# Reshaping an antibody against a Clostridium ATP-binding protein

The starting design is an antibody Fv whose heavy chain lies across the target's strands and a neighbouring helix, while its light chain meets the chain ends and nearby helices. The target is a Clostridium ATP-binding protein, possibly just one domain of it. All structures and binding effects here are model predictions, and experiments might disagree.

Target: MIQLFFNQRGAGKSKNLVKLANEEIEKSKGSIIFIDNDNKRMLQLNKKVRLIPMDNYCVKSYDQFYGFLQGIISRDYDVESIYIDSIANILDDIKLEDLENYLKKIELMSRELNVNVFVTIHGDVKIMPENIKKYVA

Starting design: VH: QVQLVQSGAEVKKPGSSVKVSCKASGGSLIAYTYSWVRQAPGQGLEWMGGIFPLFGQINYAQKFQGRVTITADESTSTAYMELSSLRSEDTAVYYCARTDFLFYSLPFWGQGTLVTVSS VL: DIVMTQSPDSLAVSLGERATINCKSSQSLQYLLGEDNFLAWYQQKPGQPPKLLIYWASTRASGVPDRFSGSGSGTDFTLTISSLQAEDVAVYYCQQRLGLVYTFGQGTKVEIK

Predicted structure:
């Protein structure tokens, strides 16, 4: 399953996805992946959570990112969950018209491989298309 | 494992406000979503609104928009629902429920809080 | 908002017989093509909070007896109690959460005939 968390708190007041990942790893028997743009969250994450700092990779488009996720999951059958902190910080120029189609692709992959995918997005969920609201937690 | 314990019954006059609390134990309050659902005597279930404290997401049913305020206090692991401008039709049992966001359902419920609005 | 309509409003069934409750939504509750429907069923006994029975239209919640089953997709859903027990006397509610708003059916009271 894919789920979106719309961060509606102000900058610097954002609760971060780290707490959810740390709580899950305490109960998990498989792998938990945390994707961020850099490695600054390494000290905040439980050592068992696998941090992937995307600044180390040349990933800028949705299609590149989808392939990257598919590669991670296909090579580690123990992956239970992938946490993606602020996908807008990883990808160039997100358009609302494209976002739904990419979420559908990720959801189908999530279902097929039995991996939960959790994504933070900054913004007001109320202005989003109804088709995106079905992914919101 | 998770328990939701609500504040006690209240008797209120029309035009006043009520604030019902819901204390969560056995887990983190901010890691989950919490809903408020009411039930008038002999009536069905009515969702009022919900909160996801970690991300500051708050949603209200349109019927209650402008009269209901839902908040959370992480330091006490407590969610709150305040209903203002009370009327006799607001007499109901008020439930808090924890939403399991993977299931889009309400698996955990508090015991309910009876609020009686009478002149 | 999505309107949820249950039928019947009440139902009397002999012990050991099948009870069937229908729920209809004003819009499709399908999340993806053909597999996920954002529909739940609850049981409520007098003086108690509701208890989750079924989520995602057909998945039993933990600890729910096998005699409870859910079926349907899109706009038409069914809760079935295959062999009614005395403890199954309650009011049953369907619930949807498409988008950000939860709505419930009006309830179906199940009694022993």
């Amino acid at each position: 399953m894919i789920q979106l968390f719309f961060n509606q708190r102000g900058a610097g007041k954002s609760k971060n996805l780290v707490k959810l990942a740390n709580e899950e790893i305490e109960k998990s028997k498989g792998s938990i992946i945390f994707i961020d743009n850099d490695n600054k969250r390494m000290l905040q994450l439980n050592k068992k959570v696998r941090l992937i700092p995307m600044d180390n990779y040349c990933v800028k488009s949705y299609d590149q990112f989808y392939g990257f996720l598919q590669g991670i999951i296909s090579r580690d059958y123990d992956v239970e969950s992938i946490y993606i902190d602020s996908i807008a910080n990883i990808l160039d120029d997100i358009k609302l018209e494209d976002l739904e189609n990419y979420l559908k692709k990720i959801e189908l992959m999530s279902r097929e491989l039995n991996v939960n995918v959790f994504v933070t997005i900054h913004g007001d969920v109320k202005i989003m298309p109804e088709n995106i609201k079905k992914y919101v937690a | 494992q998770v328990q939701l314990v609500q504040s006690g019954a209240e008797v209120k006059k029309p035009g006043s406000s009520v604030k019902v609390s819901c204390k969560a134990s056995g887990g983190s309050l901010i890691a989950y979503t919490y809903s408020w659902v009411r039930q008038a005597p002999g009536q069905g279930l009515e969702w009022m609104g919900g909160i996801f404290p970690l991300f500051g997401q708050i949603n209200y049913a349109q019927k209650f928009q402008g009269r209901v305020t839902i908040t959370a206090d992480e330091s006490t692991s407590t969610a709150y629902m305040e209903l203002s401008s009370l009327r006799s039709e607001d007499t109901a049992v008020y439930y808090c429920a924890r939403t399991d966001f993977l299931f889009y359902s309400l698996p955990f419920w508090g015991q309910g809080t009876l609020v009686t609005v009478s002149s | 908002d999505i309107v949820m309509t249950q039928s019947p409003d009440s139902l009397a069934v002999s012990l050991g017989e099948r009870a069937t409750i229908n729920c209809k939504s004003s819009q499709s509750l399908q999340y993806l093509l053909g597999e996920d429907n954002f529909l739940a069923w609850y049981q409520q006994k007098p003086g108690q909070p509701p208890k989750l029975l079924i989520y995602w239209a057909s998945t039993r919640a933990s600890g729910v007896p096998d005699r409870f089953s859910g079926s349907g997709s899109g706009t038409d859903f069914t809760l079935t109690i295959s062999s009614l027990q005395a403890e199954d006397v309650a009011v049953y509610y369907c619930q949807q959460r498409l988008g950000l708003v939860y709505t419930f059916g009006q309830g179906t009271k199940v009694e022993i005939k």

H: and L: mark the antibody's heavy and light chains, each numbered sequentially; unprefixed residues belong to the target. In CDR-H2, H:Phe55 rests against Phe5 and Leu20 and pairs its backbone with Gln8. Each variant is compared with the working design, the best so far.

## L:Asp36 to Tyr, L:Arg97 to His

How do tyrosine in place of L:Asp36 and histidine in place of L:Arg97 change affinity?

Result: They probably lower it sharply. The CDR-L1 aspartate sits near like-charged Glu107, and the CDR-L3 arginine hydrogen-bonds to the backbone of Val136 and Ala137. No reliable pose emerges, so the new contacts are unknown.

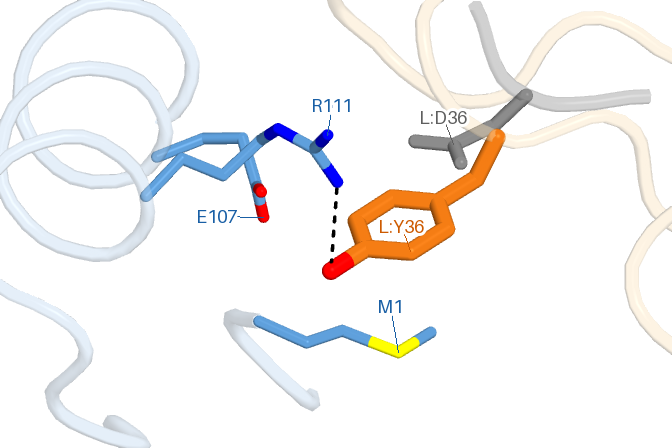
Tyrosine in place of L:Asp36 near Met1, Glu107 and Arg111, with the old side chain gray, the new one orange and target residues blue. These views use one predicted model apiece and draw its polar contacts as dashes; only those that persist from model to model count as bonds in the text.

## L:Leu32 to Ile, L:Asp36 to Tyr

Do isoleucine in place of L:Leu32 and tyrosine in place of L:Asp36 improve binding, or are they a liability?

Result: Neither; the pair is predicted to be neutral. In CDR-L1, isoleucine keeps Glu107 and trades Arg111 for Tyr135. Tyrosine removes the like-charge pairing and touches Met1. Its tolerance here casts suspicion on the earlier arginine swap.

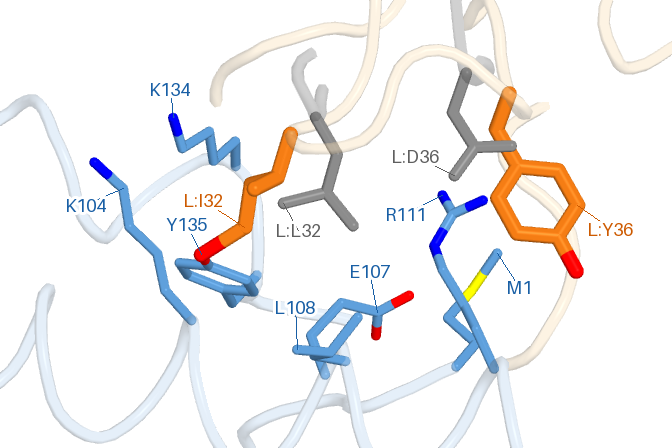
Isoleucine at L:32 and tyrosine at L:36, with Met1, Glu107, Arg111 and Tyr135.

## L:Arg97 to Phe

Consider phenylalanine in place of L:Arg97. Does it raise, lower or preserve binding?

Result: It lowers predicted binding greatly, leaving no credible pose. Phenylalanine's ring cannot donate hydrogen bonds, which suggests that arginine's hold on the target's terminal backbone is an anchor.

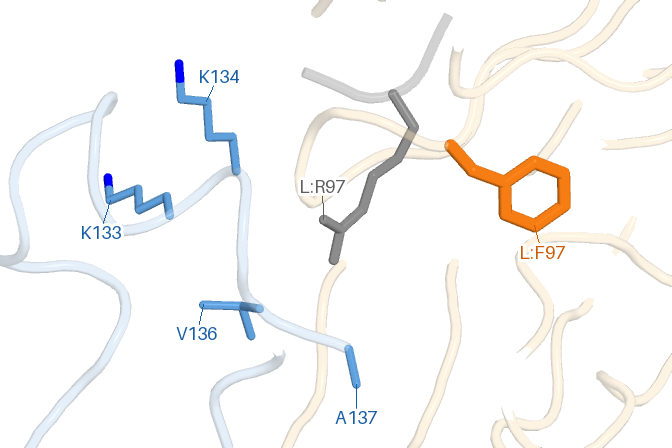
Phenylalanine in place of L:Arg97, beside Val136 and Ala137.

## H:Leu102 to Lys, L:Glu35 to Leu, L:Asp36 to Phe

How do lysine in place of H:Leu102, leucine in place of L:Glu35 and phenylalanine in place of L:Asp36 change affinity?

Result: They probably raise it. In CDR-H3, lysine keeps leucine's contact with Phe118. In CDR-L1, the new leucine gives up a salt bridge and only grazes Arg111, while phenylalanine finds no lasting partner. Shedding negative charge near Glu107 may help, but no single swap can claim the gain. All three enter the working design.

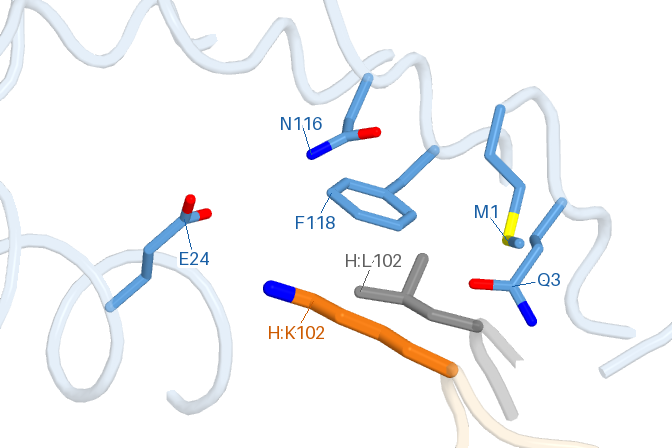
Lysine in place of H:Leu102, with Gln3, Glu24 and Phe118.

## H:Leu54 to Ile, H:Lys102 to His, L:Leu100 to Tyr

Do isoleucine in place of H:Leu54, histidine in place of H:Lys102 and tyrosine in place of L:Leu100 help binding or hurt it?

Result: They are a severe predicted liability. The CDR-H2 leucine had nestled against Asn16 and Leu20, the lysine against Phe118, and the CDR-L3 leucine against Val125, Lys133 and Val136. Changed branching or added bulk may fit poorly, but without a dependable pose the culprit is unclear.

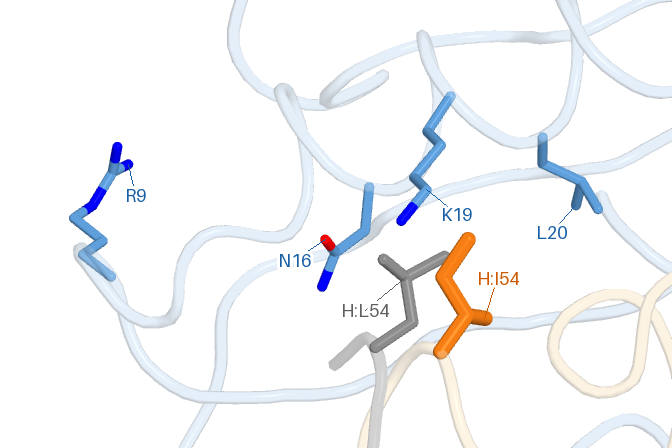
Isoleucine in place of H:Leu54, near Arg9, Asn16 and Leu20.

## H:Ala31 to Asn

Consider asparagine in place of H:Ala31. Is binding raised, lowered or preserved?

Result: Predicted binding rises, and the swap joins the working design. Both residues merely brush Leu20 and Glu23 from CDR-H1, so the contacts do not explain the gain.

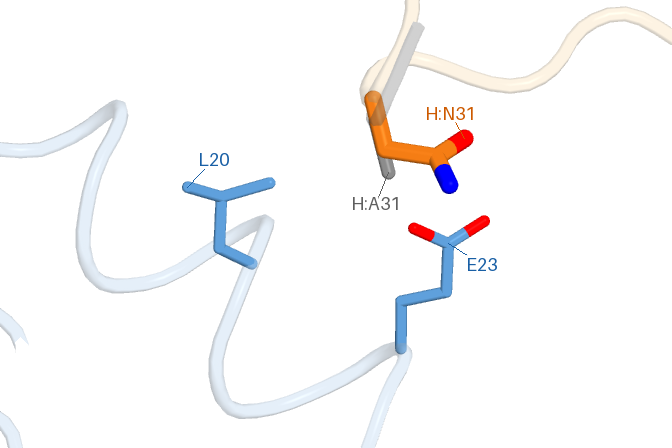
Asparagine in place of H:Ala31, near Leu20 and Glu23.

## L:Tyr31 to Gly

How does glycine in place of L:Tyr31 change affinity?

Result: It probably leaves it about unchanged. CDR-L1 loses packing against Met1 and Tyr135 and a hydrogen bond to the Ile2 backbone. The antibody shifts, however, and H:Asn31 and H:Tyr32 form hydrogen bonds to Glu23, which may compensate. The tyrosine stays.

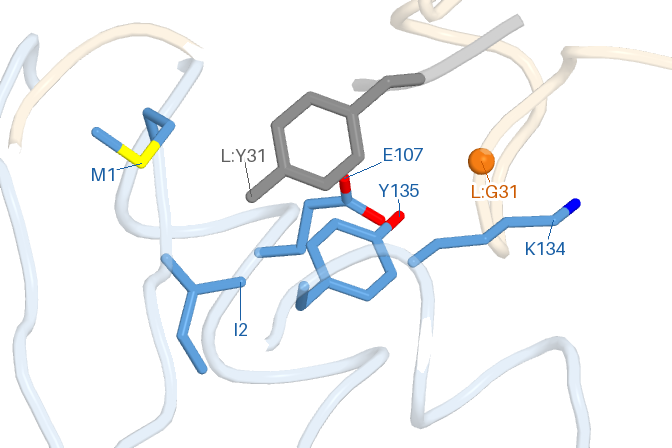
Glycine in place of L:Tyr31, with Met1, Ile2 and Tyr135.

## L:Leu32 to Pro, L:Gly99 to Ile

Do proline in place of L:Leu32 and isoleucine in place of L:Gly99 improve binding, or are they a liability?

Result: They improve predicted binding. Leucine lay against Met1 and Glu107; proline instead meets Lys134 and Tyr135, and its ring may steady CDR-L1. In CDR-L3, glycine scarcely reached Lys133, whereas isoleucine presses against Glu130, Lys133 and Lys134. Both are carried forward.

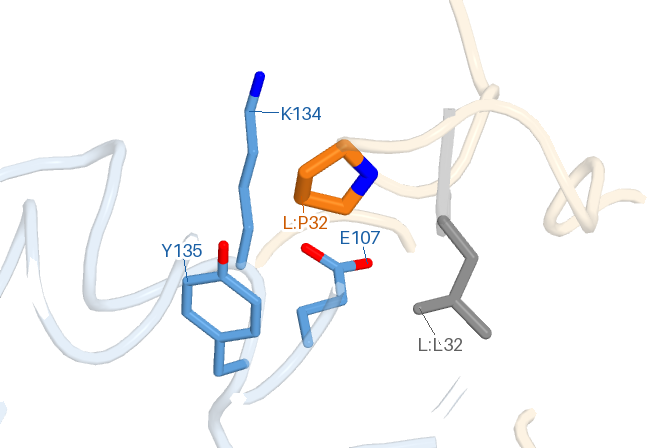
Proline in place of L:Leu32 near Glu107, Lys134 and Tyr135, with the old binder laid onto the new pose.

## H:Phe101 to Leu, L:Pro32 to Leu

Consider leucine in place of both H:Phe101 and L:Pro32. Does binding rise, fall or hold?

Result: It is predicted to fall steeply. The CDR-H3 phenylalanine spans Gln3, Phe5, Leu20 and Phe118, but leucine retains only Phe5. Leucine at L:32 leaves Lys134 and Tyr135 for Glu107 and Arg111. Either change could be responsible.

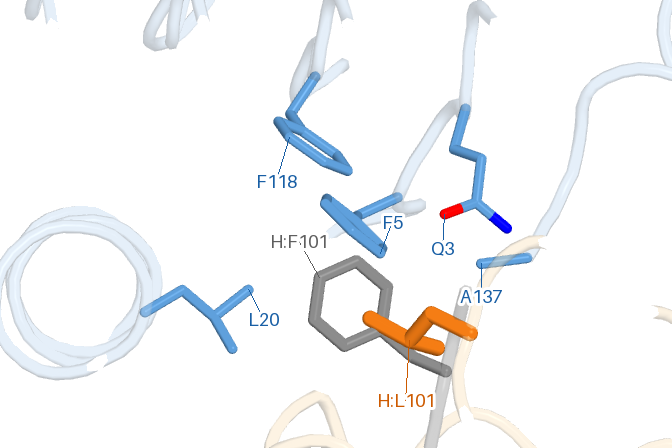
Leucine in place of H:Phe101, with Gln3, Phe5, Leu20 and Phe118.

## L:Pro32 to Leu

How does leucine in place of L:Pro32 change affinity on its own?

Result: It probably lowers it sharply. Leucine again turns from Lys134 and Tyr135 to Glu107, and L:Ile99 loses Glu130 and Lys134. Proline thus appears to help seat both light-chain loops in this design.

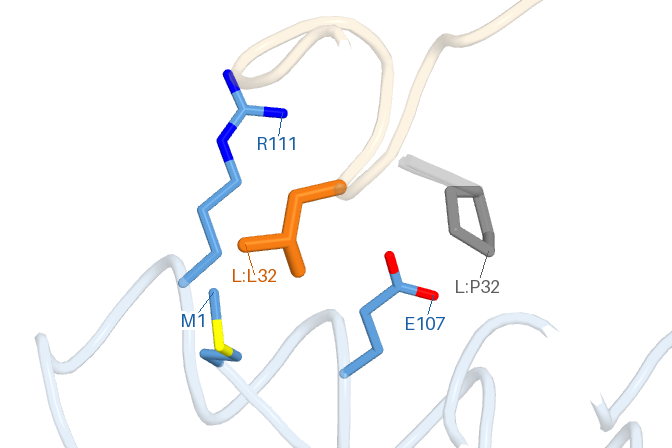
Leucine in place of L:Pro32 near Met1, Glu107 and Arg111, with the old binder laid onto the new pose.

## H:Phe101 to Leu, L:Tyr31 to Gly, L:Ile99 to Gly

Do leucine in place of H:Phe101 and glycine in place of both L:Tyr31 and L:Ile99 help binding or hurt it?

Result: They hurt predicted binding badly, and no convincing pose remains. The swaps shrink side chains facing Phe5, Tyr135 and Lys133, respectively. Losing the tyrosine alone was tolerated earlier, but trimming three loops together may leave too little to compensate.

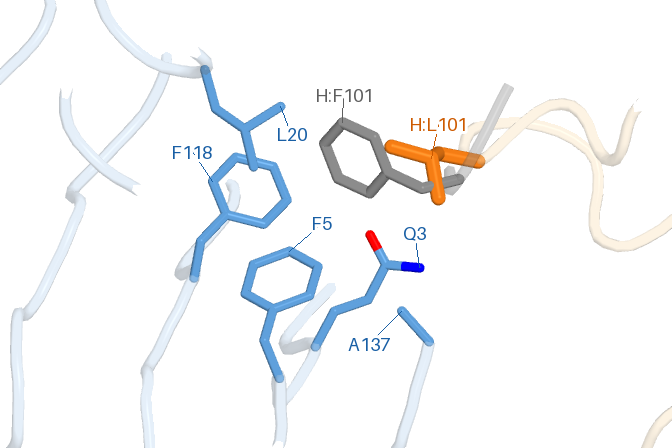
Leucine in place of H:Phe101 near Gln3, Phe5, Leu20 and Phe118, with the variant laid onto the earlier pose.

## L:Leu33 to Tyr, L:Leu35 to Phe, L:Arg97 to Ile

Consider tyrosine in place of L:Leu33, phenylalanine in place of L:Leu35 and isoleucine in place of L:Arg97. Do they raise, lower or preserve binding?

Result: They lower predicted binding greatly, and the pose becomes uncertain. The CDR-L1 leucines had lined the helix carrying Glu107, Leu108 and Arg111. Losing arginine's hydrogen bonds could suffice as an explanation, so the aromatic swaps cannot be judged separately.

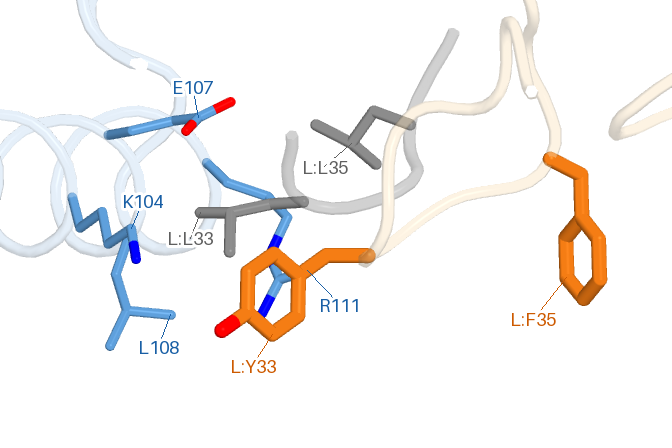
Tyrosine at L:33 and phenylalanine at L:35 near Glu107, Leu108 and Arg111, with the variant laid onto the earlier pose.

## H:Pro53 to Trp, H:Ile58 to Leu, L:Ile99 to Val

How do tryptophan in place of H:Pro53, leucine in place of H:Ile58 and valine in place of L:Ile99 change affinity?

Result: They probably lower it. In CDR-H2, tryptophan engages Arg9 more fully than proline did, while leucine loses a faint touch on Gln8. The shorter valine keeps only Lys133. The extra contact with Arg9 apparently cannot offset the combined costs.

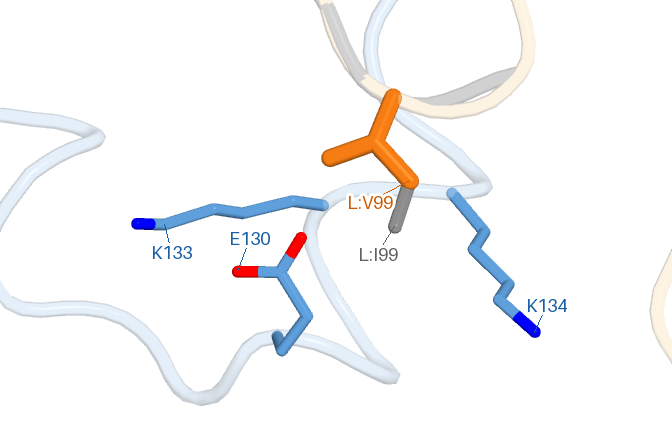
Valine in place of L:Ile99, beside Glu130, Lys133 and Lys134.

## H:Tyr32 to His

Does histidine in place of H:Tyr32 improve binding, or is it a liability?

Result: Neither; it is predicted to be neutral. This CDR-H1 position makes no consistent target contact with either ring, which likely explains the indifference. The tyrosine stays.

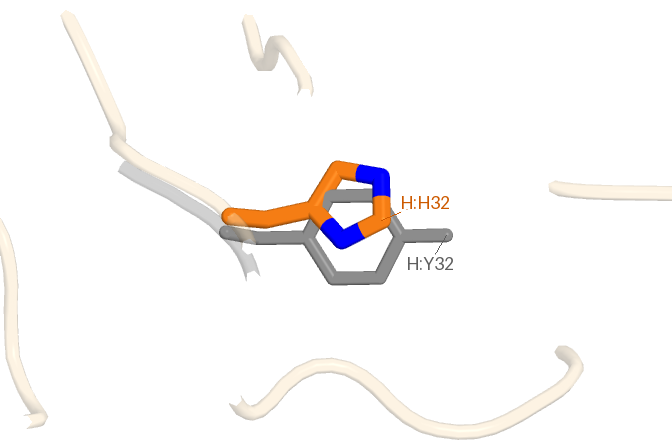
Histidine in place of H:Tyr32, with no target residue close enough to draw.

## L:Ile99 to Gly

Consider glycine in place of L:Ile99. Does it raise, lower or preserve binding?

Result: It roughly preserves predicted binding. Packing against Glu130, Lys133 and Lys134 fades, while heavy-chain gains, including a salt bridge from H:Glu74 to Arg9, may compensate. Isoleucine is kept, but proline at L:32 now looks like the main source of their joint gain.

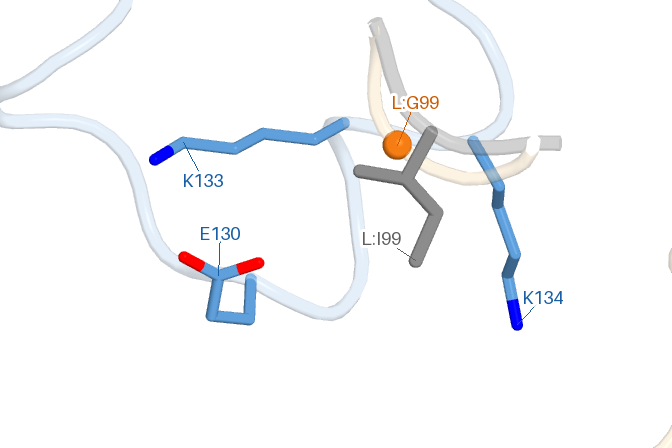
Glycine in place of L:Ile99, beside Glu130, Lys133 and Lys134.

## H:Phe101 to Leu, L:Ile99 to Gly

How do leucine in place of H:Phe101 and glycine in place of L:Ile99 change affinity?

Result: They probably lower it. Glycine just skims Lys133, and leucine again keeps only Phe5. Since the glycine alone is neutral, the loss points to H:101, where a broad aromatic ring seems to cover the hydrophobic patch better.

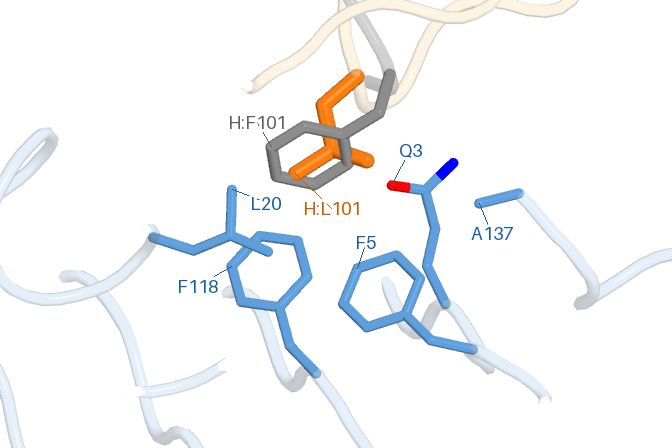
Leucine in place of H:Phe101, with Gln3, Phe5, Leu20 and Phe118.

## The final design

The best design carries H:Asn31, H:Lys102, L:Pro32, L:Leu35, L:Phe36 and L:Ile99. It is predicted to bind far better than the start, with moderate confidence in the modelled interface.

Final design: VH: QVQLVQSGAEVKKPGSSVKVSCKASGGSLINYTYSWVRQAPGQGLEWMGGIFPLFGQINYAQKFQGRVTITADESTSTAYMELSSLRSEDTAVYYCARTDFKFYSLPFWGQGTLVTVSS VL: DIVMTQSPDSLAVSLGERATINCKSSQSLQYPLGLFNFLAWYQQKPGQPPKLLIYWASTRASGVPDRFSGSGSGTDFTLTISSLQAEDVAVYYCQQRLILVYTFGQGTKVEIK

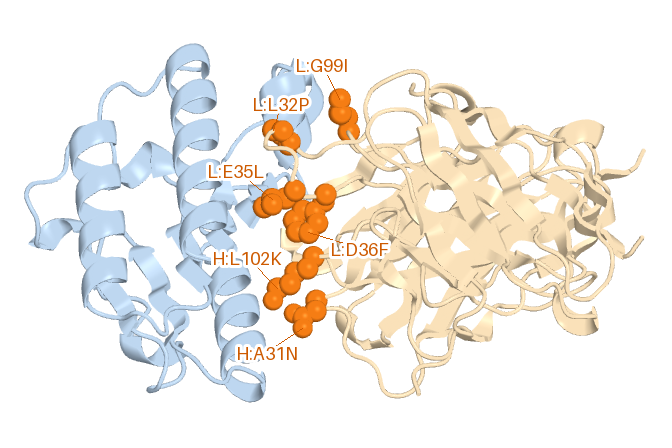
The final complex, with the target pale blue, the binder pale orange and changed side chains as orange spheres.

## What this target wants

The predictions favor hydrophobic cover over Phe5, Leu20 and Phe118, supplied by the aromatic H:Phe101 alongside H:Phe55, which was never varied. They also favor arginine at L:97, bonding to the backbone of Val136 and Ala137, and proline at L:32, against Lys134 and Tyr135.

Asparagine at H:31 helps for unclear reasons. Lysine at H:102, which forms a salt bridge with Glu24 in the final model, and uncharged residues at L:35 and L:36 are supported only as a group. L:Tyr31, L:Ile99 and H:Tyr32 each tolerate the single swap tried.

The predictions argue against replacing L:Arg97, shrinking H:Phe101, returning L:Pro32 to leucine, or stripping several contact side chains at once.